The problem at this site is how to hold a surface that is partly greasy, partly charged and largely made of loops. The target, a DUF4262 domain-containing protein from Geodermatophilaceae, offers a helical face with aliphatic and aromatic side chains, bordered by carboxylates, proline-rich loops and an arginine-rich N-terminus. A binder has to cover the nonpolar parts without burying the neighboring charges unpaired.

The target sequence is: MRWRRKQTPQPDPSASPSPDAPDPGPPGPEVPGPQDEAQVLDDLRRVVDRFGWAVLHGGGSGPGDPRWSYTVGLSGLGHPEVIVVGLPFEAAETYLNLVGEAVRAGARFSPGVVTTALTDADSPVVFLEVADTGRLAVAEQFAGSVDALQLVWPDSTGKLPWEEGHRNPPHAQPLLGPRPES

The starting design, a 71-residue minibinder, is: RYFPGLQRLFRGDRVRFFSAYPPDEPLPESFRALLEKYPEESYEVYAASEGIEVPFMSLTREQYEELKAEQ

The predicted pose of the binder on its target:
């Protein structure tokens, strides 16, 4: 029997307007240089002030350029920003919003932490220290500095990228810092 | 068994199920079991880097509790 699939959204989901997008705020003050960058940072400030954090996406422009998603604003809650690499934006955003909700509720994650707090799964996720923060450029611009953890997700058999038997290709989820000690 | 290898993320009144598997492999067995149990529910498959596919399905909390009761 063939499984029923919902008709897929238009192939360009980045062009689809969000029905719950907030109204644009008033224009920011005139700033020397590109006004689009100033407007983006002003919009980002409003989201962070209103909701506690924002989720930004990057990468995915070609082969060998996996997507990444990260938080902006967790530093204001006393927590490192969190980045996810290699997942589609929908899955990554779900993880990152759950992280933000947990942090807002008082949770604190640190390098090496293995957690089931975000997922009811046999295979927990792991937070690793980020040494290469270059992908979090907007978070650095926003807060003046960036400290970050990578949320590392398992393959379909529950294996993390460093574990024996991991099935996904090696470059699907690059690690942005040292592998965990075995 | 509906859970092995599936990430289950609680978001409001729904539970989001997904897995990420390599190219040329079949849909994970646990995900196929979900589709057989809930044939009226839709799912989406997102492409990720290196040919990885990420099937994604949402169920209500009531449906999720039904799955748990069957374990």
């Amino acid at each position: 029997m063939r499984w029923r699939r919902k008709q897929t959204p238009q192939p360009d989901p980045s062009a689809s307007p969000s029905p719950d997008a907030p109204d644009p705020g008033p224009p920011g003050p005139e700033v020397p240089g590109p006004q689009d960058e100033a407007q983006v940072l002003d919009d980002l400030r409003r989201v962070v002030d209103r909701f506690g954090w924002a989720v930004l996406h990057g990468g995915g422009s070609g082969p060998g350029d996996p997507r990444w998603s990260y938080t902006v604003g967790l530093s204001g809650l006393g927590h490192p920003e969190v980045i996810v690499v290699g997942l589609p934006f929908e899955a990554a955003e779900t993880y990152l919003n759950l992280v933000g909700e947990a942090v807002r509720a008082g949770a604190r994650f640190s390098p090496g932490v293995v957690t089931t707090a975000l997922t009811d799964a046999d295979s927990p996720v792991v937070f690793l220290e980020v040494a290469d923060t270059g992908r979090l450029a907007v978070a650095e611009q926003f807060a003046g500095s960036v400290d970050a953890l990578q949320l590392v997700w398992p393959d379909s058999t529950g294996k993390l990228p460093w574990e024996e038997g991991h099935r996904n290709p090696p470059h699907a989820q690059p690690l942005l810092g040292p592998r965990p000690e075995s | 068994r509906y859970f092995p290898g599936l990430q289950r993320l609680f978001r409001g009144d729904r539970v989001r199920f997904f897995s990420a598997y390599p190219p040329d492999e079949p849909l994970p067995e646990s995900f196929r079991a979900l589709l057989e149990k809930y044939p009226e529910e839709s799912y989406e498959v997102y492409a990720a880097s290196e040919g990885i596919e990420v099937p994604f399905m949402s169920l209500t909390r009531e449906q999720y509790e039904e799955l748990k009761a069957e374990q």

Every structure and outcome here is computed, so each ranking is a prediction of binding and not a measurement. Each round mutates the parent, meaning the best design so far, and is judged against it.

In round 1, the binder takes Arg8 to Lys, Leu9 to Tyr, Tyr21 to Gln and Val54 to Ala, and ranks worse. In the parent's first strand, Arg8 pairs its backbone with target Asp120 and forms a salt bridge to Asp122, while Leu9 nestles among target Thr94, Tyr95, Leu98 and Thr119. Val54 rests on target Pro88, and Tyr21 is peripheral. The variant cannot be placed reliably, so its contacts are unknown, but tyrosine may crowd the leucine's niche while alanine covers less of the proline.

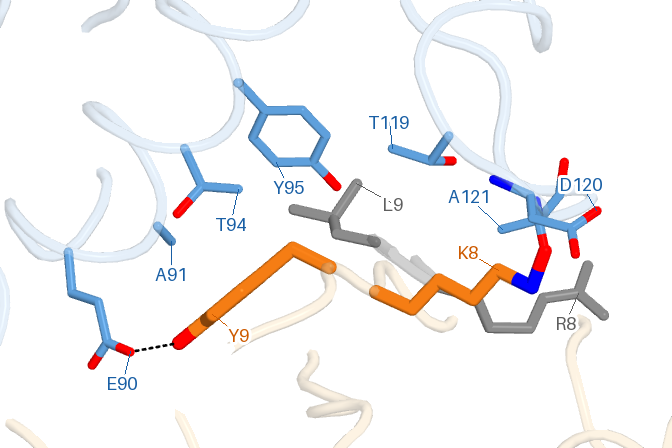
Leu9 to Tyr and Arg8 to Lys near target Thr94, Tyr95, Thr119 and Asp120, with old side chains in gray, new ones in orange and target residues in blue. In every panel, a dashed line is a polar contact in that particular model; the text goes by what most predictions agree on, which may be fewer bonds.

Round 2 combines Glu36 to Leu, Glu40 to Asn, Glu41 to Lys and Glu44 to Asp. It ranks far worse, with no dependable binding mode. The parent's contacts do not explain this: Glu36 and Glu44 only graze target Trp3 and Pro9, respectively, and the other two have no stable partner. The loss of negative charge could matter near the basic N-terminus, but that is conjecture.

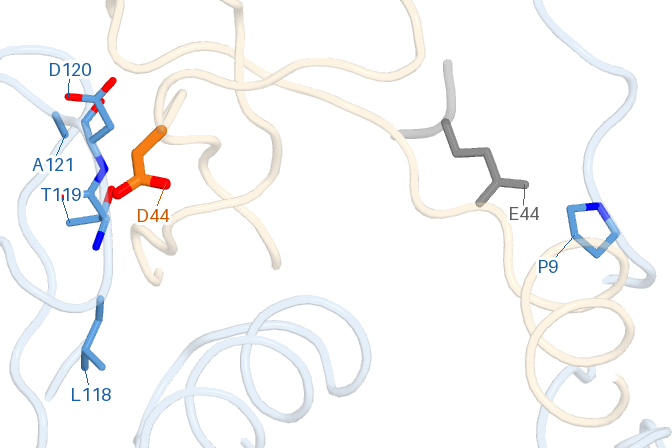
Glu44 to Asp, with the variant laid onto the parent's pose, shown with target Pro9, Thr119 and Asp120.

Leu6 to Ala, Phe18 to Asn, Glu40 to Leu and Tyr46 to Asn make up round 3, which ranks far below the parent. Leu6 and Glu40 have no consistent contacts, but Phe18, on the binder's second strand, covers target Leu87, Ala91 and Tyr95, and Tyr46, on the third, lies against target Pro88 and Glu90. Small polar amides are poor substitutes for rings on such surfaces, which may be why the complex becomes uncertain.

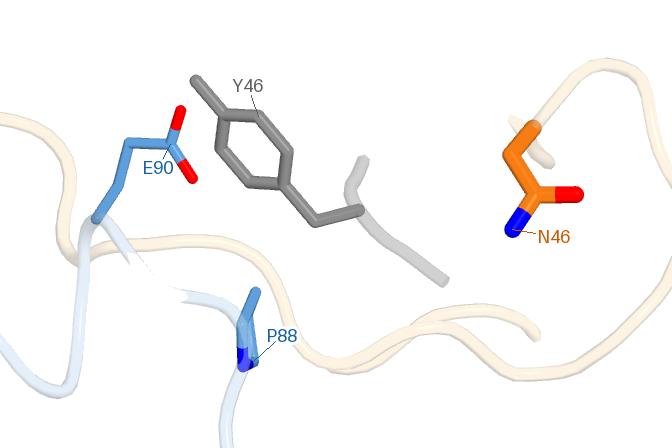
Tyr46 to Asn, with the variant superimposed on the parent's pose, beside target Pro88 and Glu90.

Round 4 brings Gln7 to Tyr, Pro22 to Ala, Glu36 to Arg and Ser42 to Ala, a set expected to hurt badly. The parent's Gln7 hydrogen-bonds to target Tyr95 and fits against Pro154, a space that may not accept a rigid ring. Binder Pro22 leans on target Arg167, whereas Glu36 and Ser42 only skim the N-terminus. With no trustworthy pose for the variant, the blame cannot be divided.

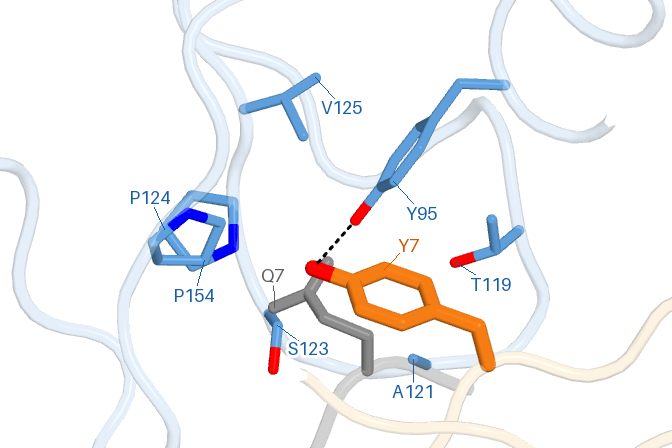
Gln7 to Tyr among target Tyr95, Ser123 and Pro154.

With Gln7 to Pro and Arg11 to Glu, round 5 ranks much worse. Proline gives up the glutamine's hydrogen bond and constrains the first strand. Glutamate replaces the arginine's salt bridge to target Glu101 with a likely repulsion. Either could account for the failure to find a convincing pose.

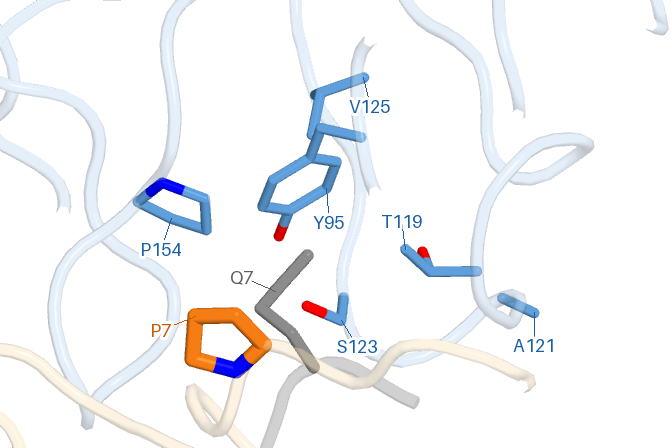
Gln7 to Pro beside target Tyr95, Ser123 and Pro154.

Round 6 tries Arg16 to Tyr, Tyr21 to Phe, Glu50 to Pro and Tyr64 to Ile, and falls far down the ranking. In the parent, Arg16 hydrogen-bonds to target Thr94, Tyr64 reaches from the second helix to bond with target Asp120, and the loop residue Glu50 lies against target Pro169, His171 and Ala172. The Tyr21 change is conservative. The new pose is unresolved, but isoleucine cannot donate the bond to Asp120, and proline may distort the loop.

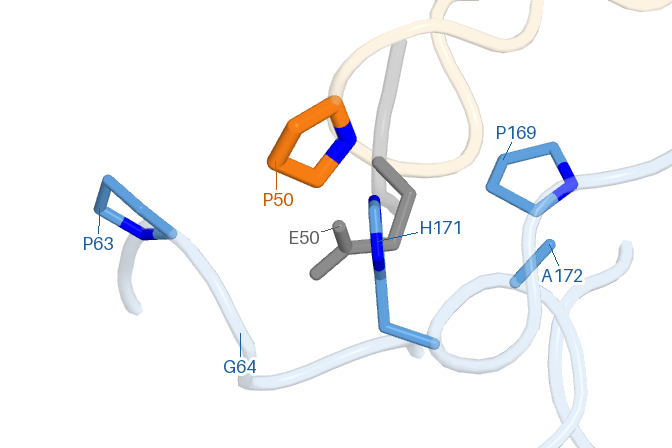
Glu50 to Pro near target Pro169, His171 and Ala172.

The pair in round 7, Ala20 to Leu and Glu36 to Leu, also ranks far worse. Binder Ala20 sits on target Trp153 while its backbone bonds to that of Ser156. So close an approach probably leaves little room for leucine. However, the variant has no reliable pose, and the marginal Glu36 to Leu also appeared in the poor round 2, so it cannot be cleared.

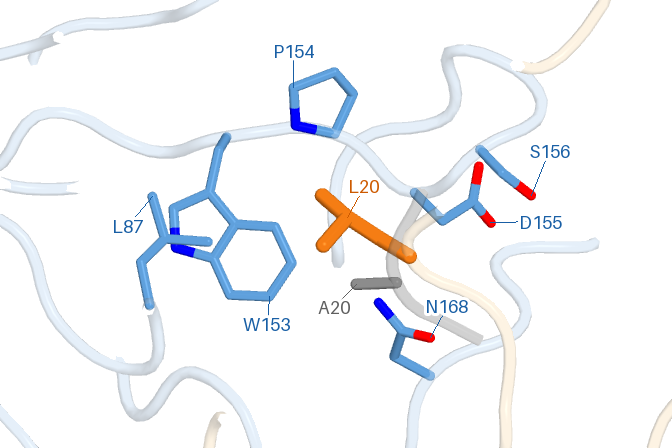
Ala20 to Leu with target Trp153, Pro154 and Ser156.

In round 8, Phe10 to Ile, Leu27 to Ser, Tyr46 to Phe and Ile52 to Phe are together expected to hurt a great deal. All alter contacting residues: Phe10 meets target Asp120, Leu27 meets Trp3, Tyr46 meets Pro88 and Glu90, and Ile52 meets Asn168, Pro169 and Ala172. The placement becomes doubtful, perhaps because serine uncovers the tryptophan, the hydroxyl at binder position 46 is gone, or a ring fits poorly at 52.

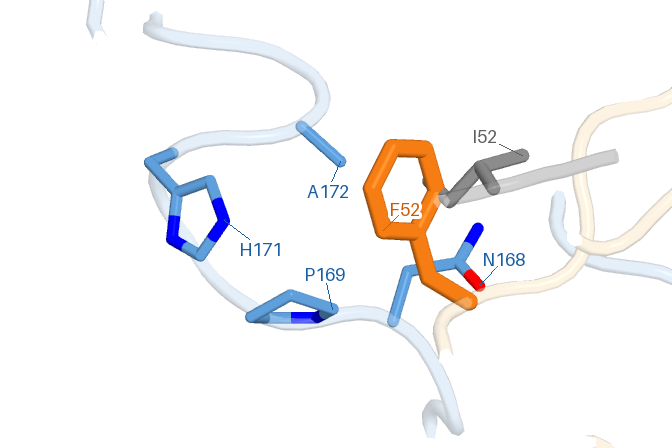
Ile52 to Phe against target Asn168, Pro169 and Ala172.

Round 9 pairs Phe18 to Val with Glu50 to Pro and ranks far worse, again without a credible pose. Valine is nonpolar but probably too short to span target Leu87, Ala91 and Tyr95. Together with the asparagine tried earlier, this suggests that binder position 18 needs a large side chain, although the loop proline confounds the comparison.

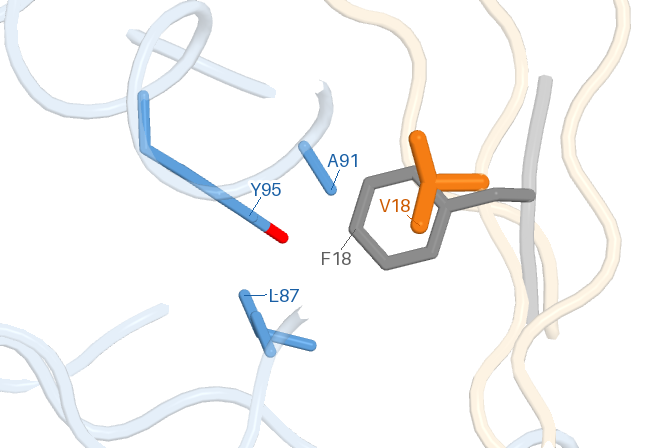
Phe18 to Val facing target Leu87, Ala91 and Tyr95.

Ala20 to Gly and Glu50 to Asp, in round 10, rank worse than the parent. Glycine removes the methyl group resting on target Trp153 and loosens the backbone, while aspartate has less reach toward target Pro169 and His171. The pose is uncertain, but the results with both leucine and glycine are consistent with alanine being a good size for this spot.

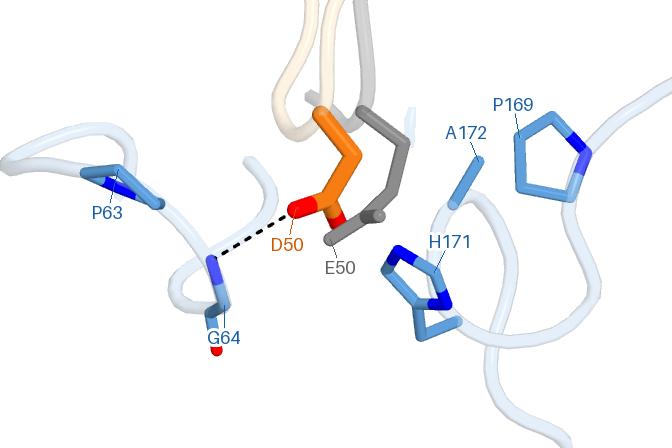
Glu50 to Asp near target Pro169, His171 and Ala172.

For round 11 the mutations are Phe3 to His, Gly5 to Ser, Leu6 to Ser and Glu41 to Ala, and the variant ranks much worse, with no settled pose. The contacts offer little explanation. Binder Phe3 merely brushes target Asp122, Gly5 brushes Asp155 and Ser156, and the others make no lasting contact. An effect on the binder's own fold is possible.

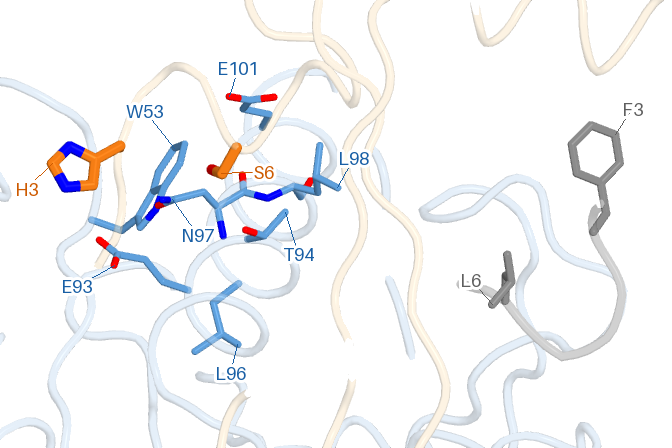
Phe3 to His and Leu6 to Ser, with the variant laid onto the parent's pose, shown with target Thr94, Asn97, Leu98 and Glu101.

Round 12 introduces Arg11 to Tyr, Glu36 to Asp, Val45 to Ile and Ala48 to Pro. It ranks far better and becomes the parent, with all four carried forward. Where arginine offered only a salt bridge to target Glu101, Tyr11 hydrogen-bonds to that carboxylate and lays its ring against Asn97, Leu98 and Glu101. Pro48 settles onto target Gly86 and Ala172, where alanine hardly reached the surface. Ile45 just grazes the N-terminus, and Asp36 has no steady partner.

Elsewhere, binder Gln7 gains a hydrogen bond to target Ser123 and Arg16 now presses on Thr94. Glu50 loses its packing on target Pro169, His171 and Ala172, so those contacts appear dispensable. The added ring surfaces of Tyr11 and Pro48 plausibly explain the gain, though neither is tested alone.

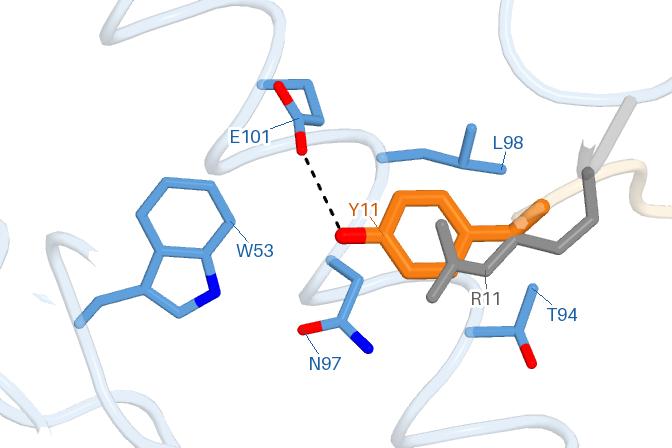
Arg11 to Tyr beside target Asn97, Leu98 and Glu101.

Arg32 to Tyr and Tyr43 to Trp follow in round 13, ranking far worse than the new parent. Tyr32 reaches target Trp3, which Arg32 does not steadily contact in this parent. Trp43 keeps Trp3 but trades Arg4 for Arg5, losing the tyrosine's hydrogen bond to the Arg4 backbone, and the whole pose shifts. The extra aromatic bulk seems to disturb the fit more than it adds to it.

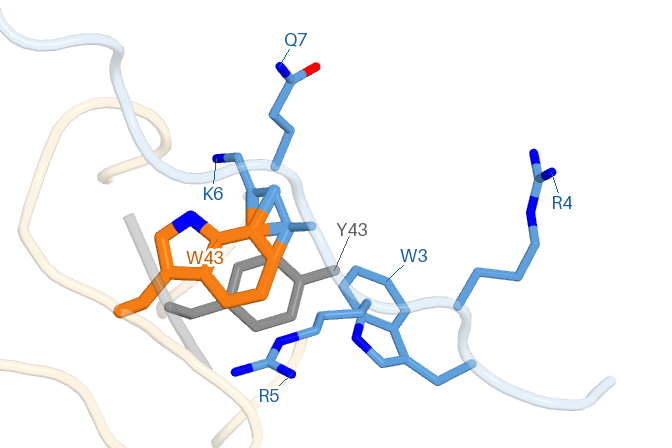
Tyr43 to Trp alongside target Trp3, Arg4 and Arg5.

Round 14 makes Tyr11 to His, Ile45 to Asn, Tyr46 to Leu and Pro48 to Asn, which is expected to hurt severely. His11 lets go of target Asn97, Leu98 and Glu101 and only grazes Thr94. In this parent, Tyr46 bonds to the backbone of target Arg67 and covers Arg67, Gly86, Leu87 and Pro88; leucine retains only Pro88. Asn48 swaps the proline's packing for a bond to the target's Gly86 backbone, and Asn45 meets Arg5.

Binder Gln7 also loses its bond to target Ser123. New polar links do form, from binder Leu6 to target Ser123, Glu44 to Lys6 and Glu50 to Gly64, but they apparently cannot repay the lost ring contacts.

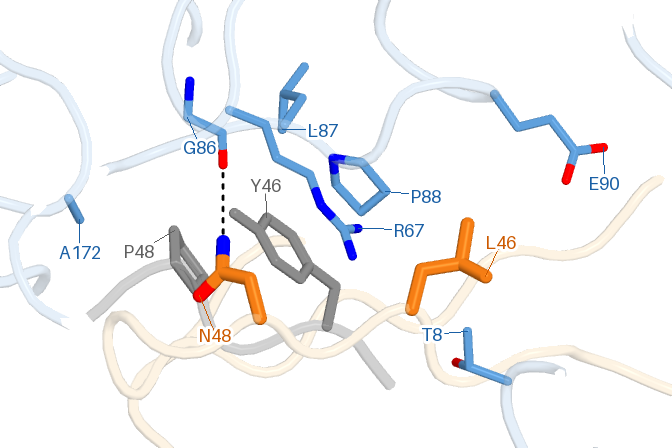
Tyr46 to Leu and Pro48 to Asn near target Arg67, Gly86, Pro88 and Ala172.

In round 15, Leu9 to Trp, Tyr21 to Asn, Leu27 to Met and Ser58 to Arg rank far below the parent and yield no reliable complex. Only Leu9 is firmly engaged beforehand, enclosed by target Ala91, Thr94, Tyr95, Leu98 and Thr119. As with tyrosine there, overfilling is the natural inference, though both variants also change binder Tyr21.

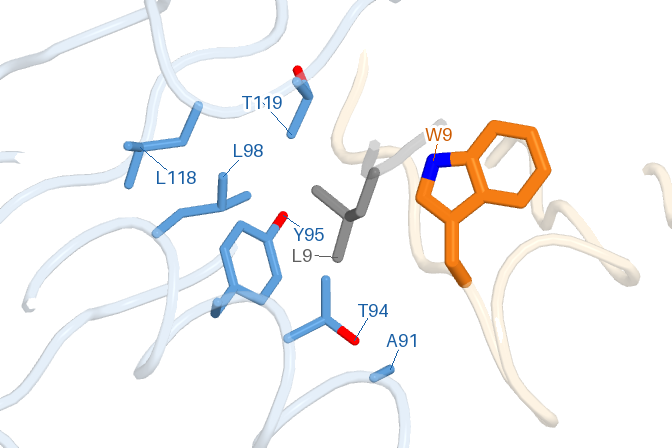
Leu9 to Trp, with the variant superimposed on the parent's pose, among target Ala91, Thr94, Tyr95 and Leu98.

Round 16 tests Phe10 to Pro and Ser42 to Asp. The pair ranks better, and both are kept. Pro10 still rests on target Asp120, so that contact does not require an aromatic ring. Ser42 only brushed target Lys6, whereas Asp42 lies against it and forms a salt bridge with Arg4. Binder Arg8 loses a salt bridge it had to target Asp120. A carboxylate suits the basic N-terminus and may supply the gain, but the proline could also contribute.

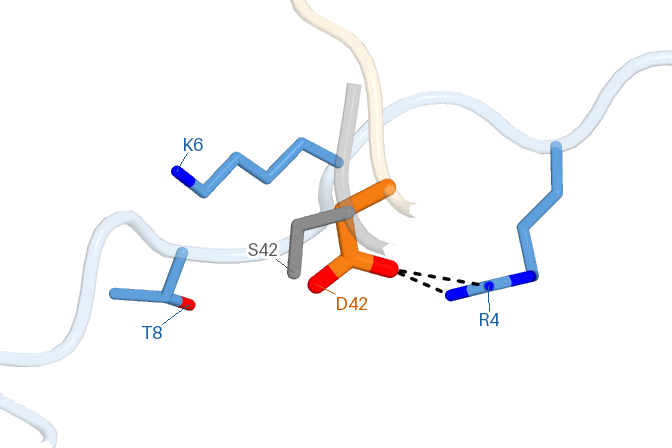
Ser42 to Asp with target Arg4 and Lys6.

That variant is the best design of the run. It ranks far better than the start, has a confidently predicted interface, and carries Phe10 to Pro, Arg11 to Tyr, Glu36 to Asp, Ser42 to Asp, Val45 to Ile and Ala48 to Pro.

Its sequence is: RYFPGLQRLPYGDRVRFFSAYPPDEPLPESFRALLDKYPEEDYEIYAPSEGIEVPFMSLTREQYEELKAEQ

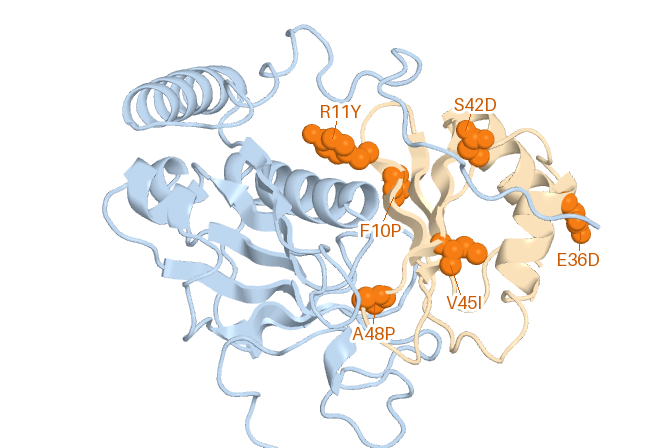
The whole final complex, with the target in pale blue, the binder in pale orange and side chains that differ from the start as orange spheres.

For this target, the predictions favor closely fitted nonpolar side chains edged by polar bonds, bearing in mind that no mutation is tested singly. On and beside the target's helical face, they favor leucine at binder position 9, phenylalanine at 18 and a tyrosine at 11 that covers Leu98 while bonding to Glu101. Binder Gln7 and Arg16 add hydrogen bonds to target Ser123 and Thr94, and the Arg8 backbone and Tyr64 hold target Asp120. On the neighboring loops, the preferred binder residues are Tyr46 spanning target Arg67 and Pro88, a compact Pro48 and Ile52 against Ala172, and a small Ala20 on Trp153. The target's N-terminus is met by binder Tyr43, by Leu27 and Leu35 around Trp3, and by an acid at position 42.

The predictions argue against larger rings at binder positions 7, 9, 43 and 52, smaller side chains at 18 and 46, resizing Ala20, and an acid facing target Glu101. They also discourage trading well-seated rings for scattered polar contacts, or assuming that a residue away from the interface is free to change.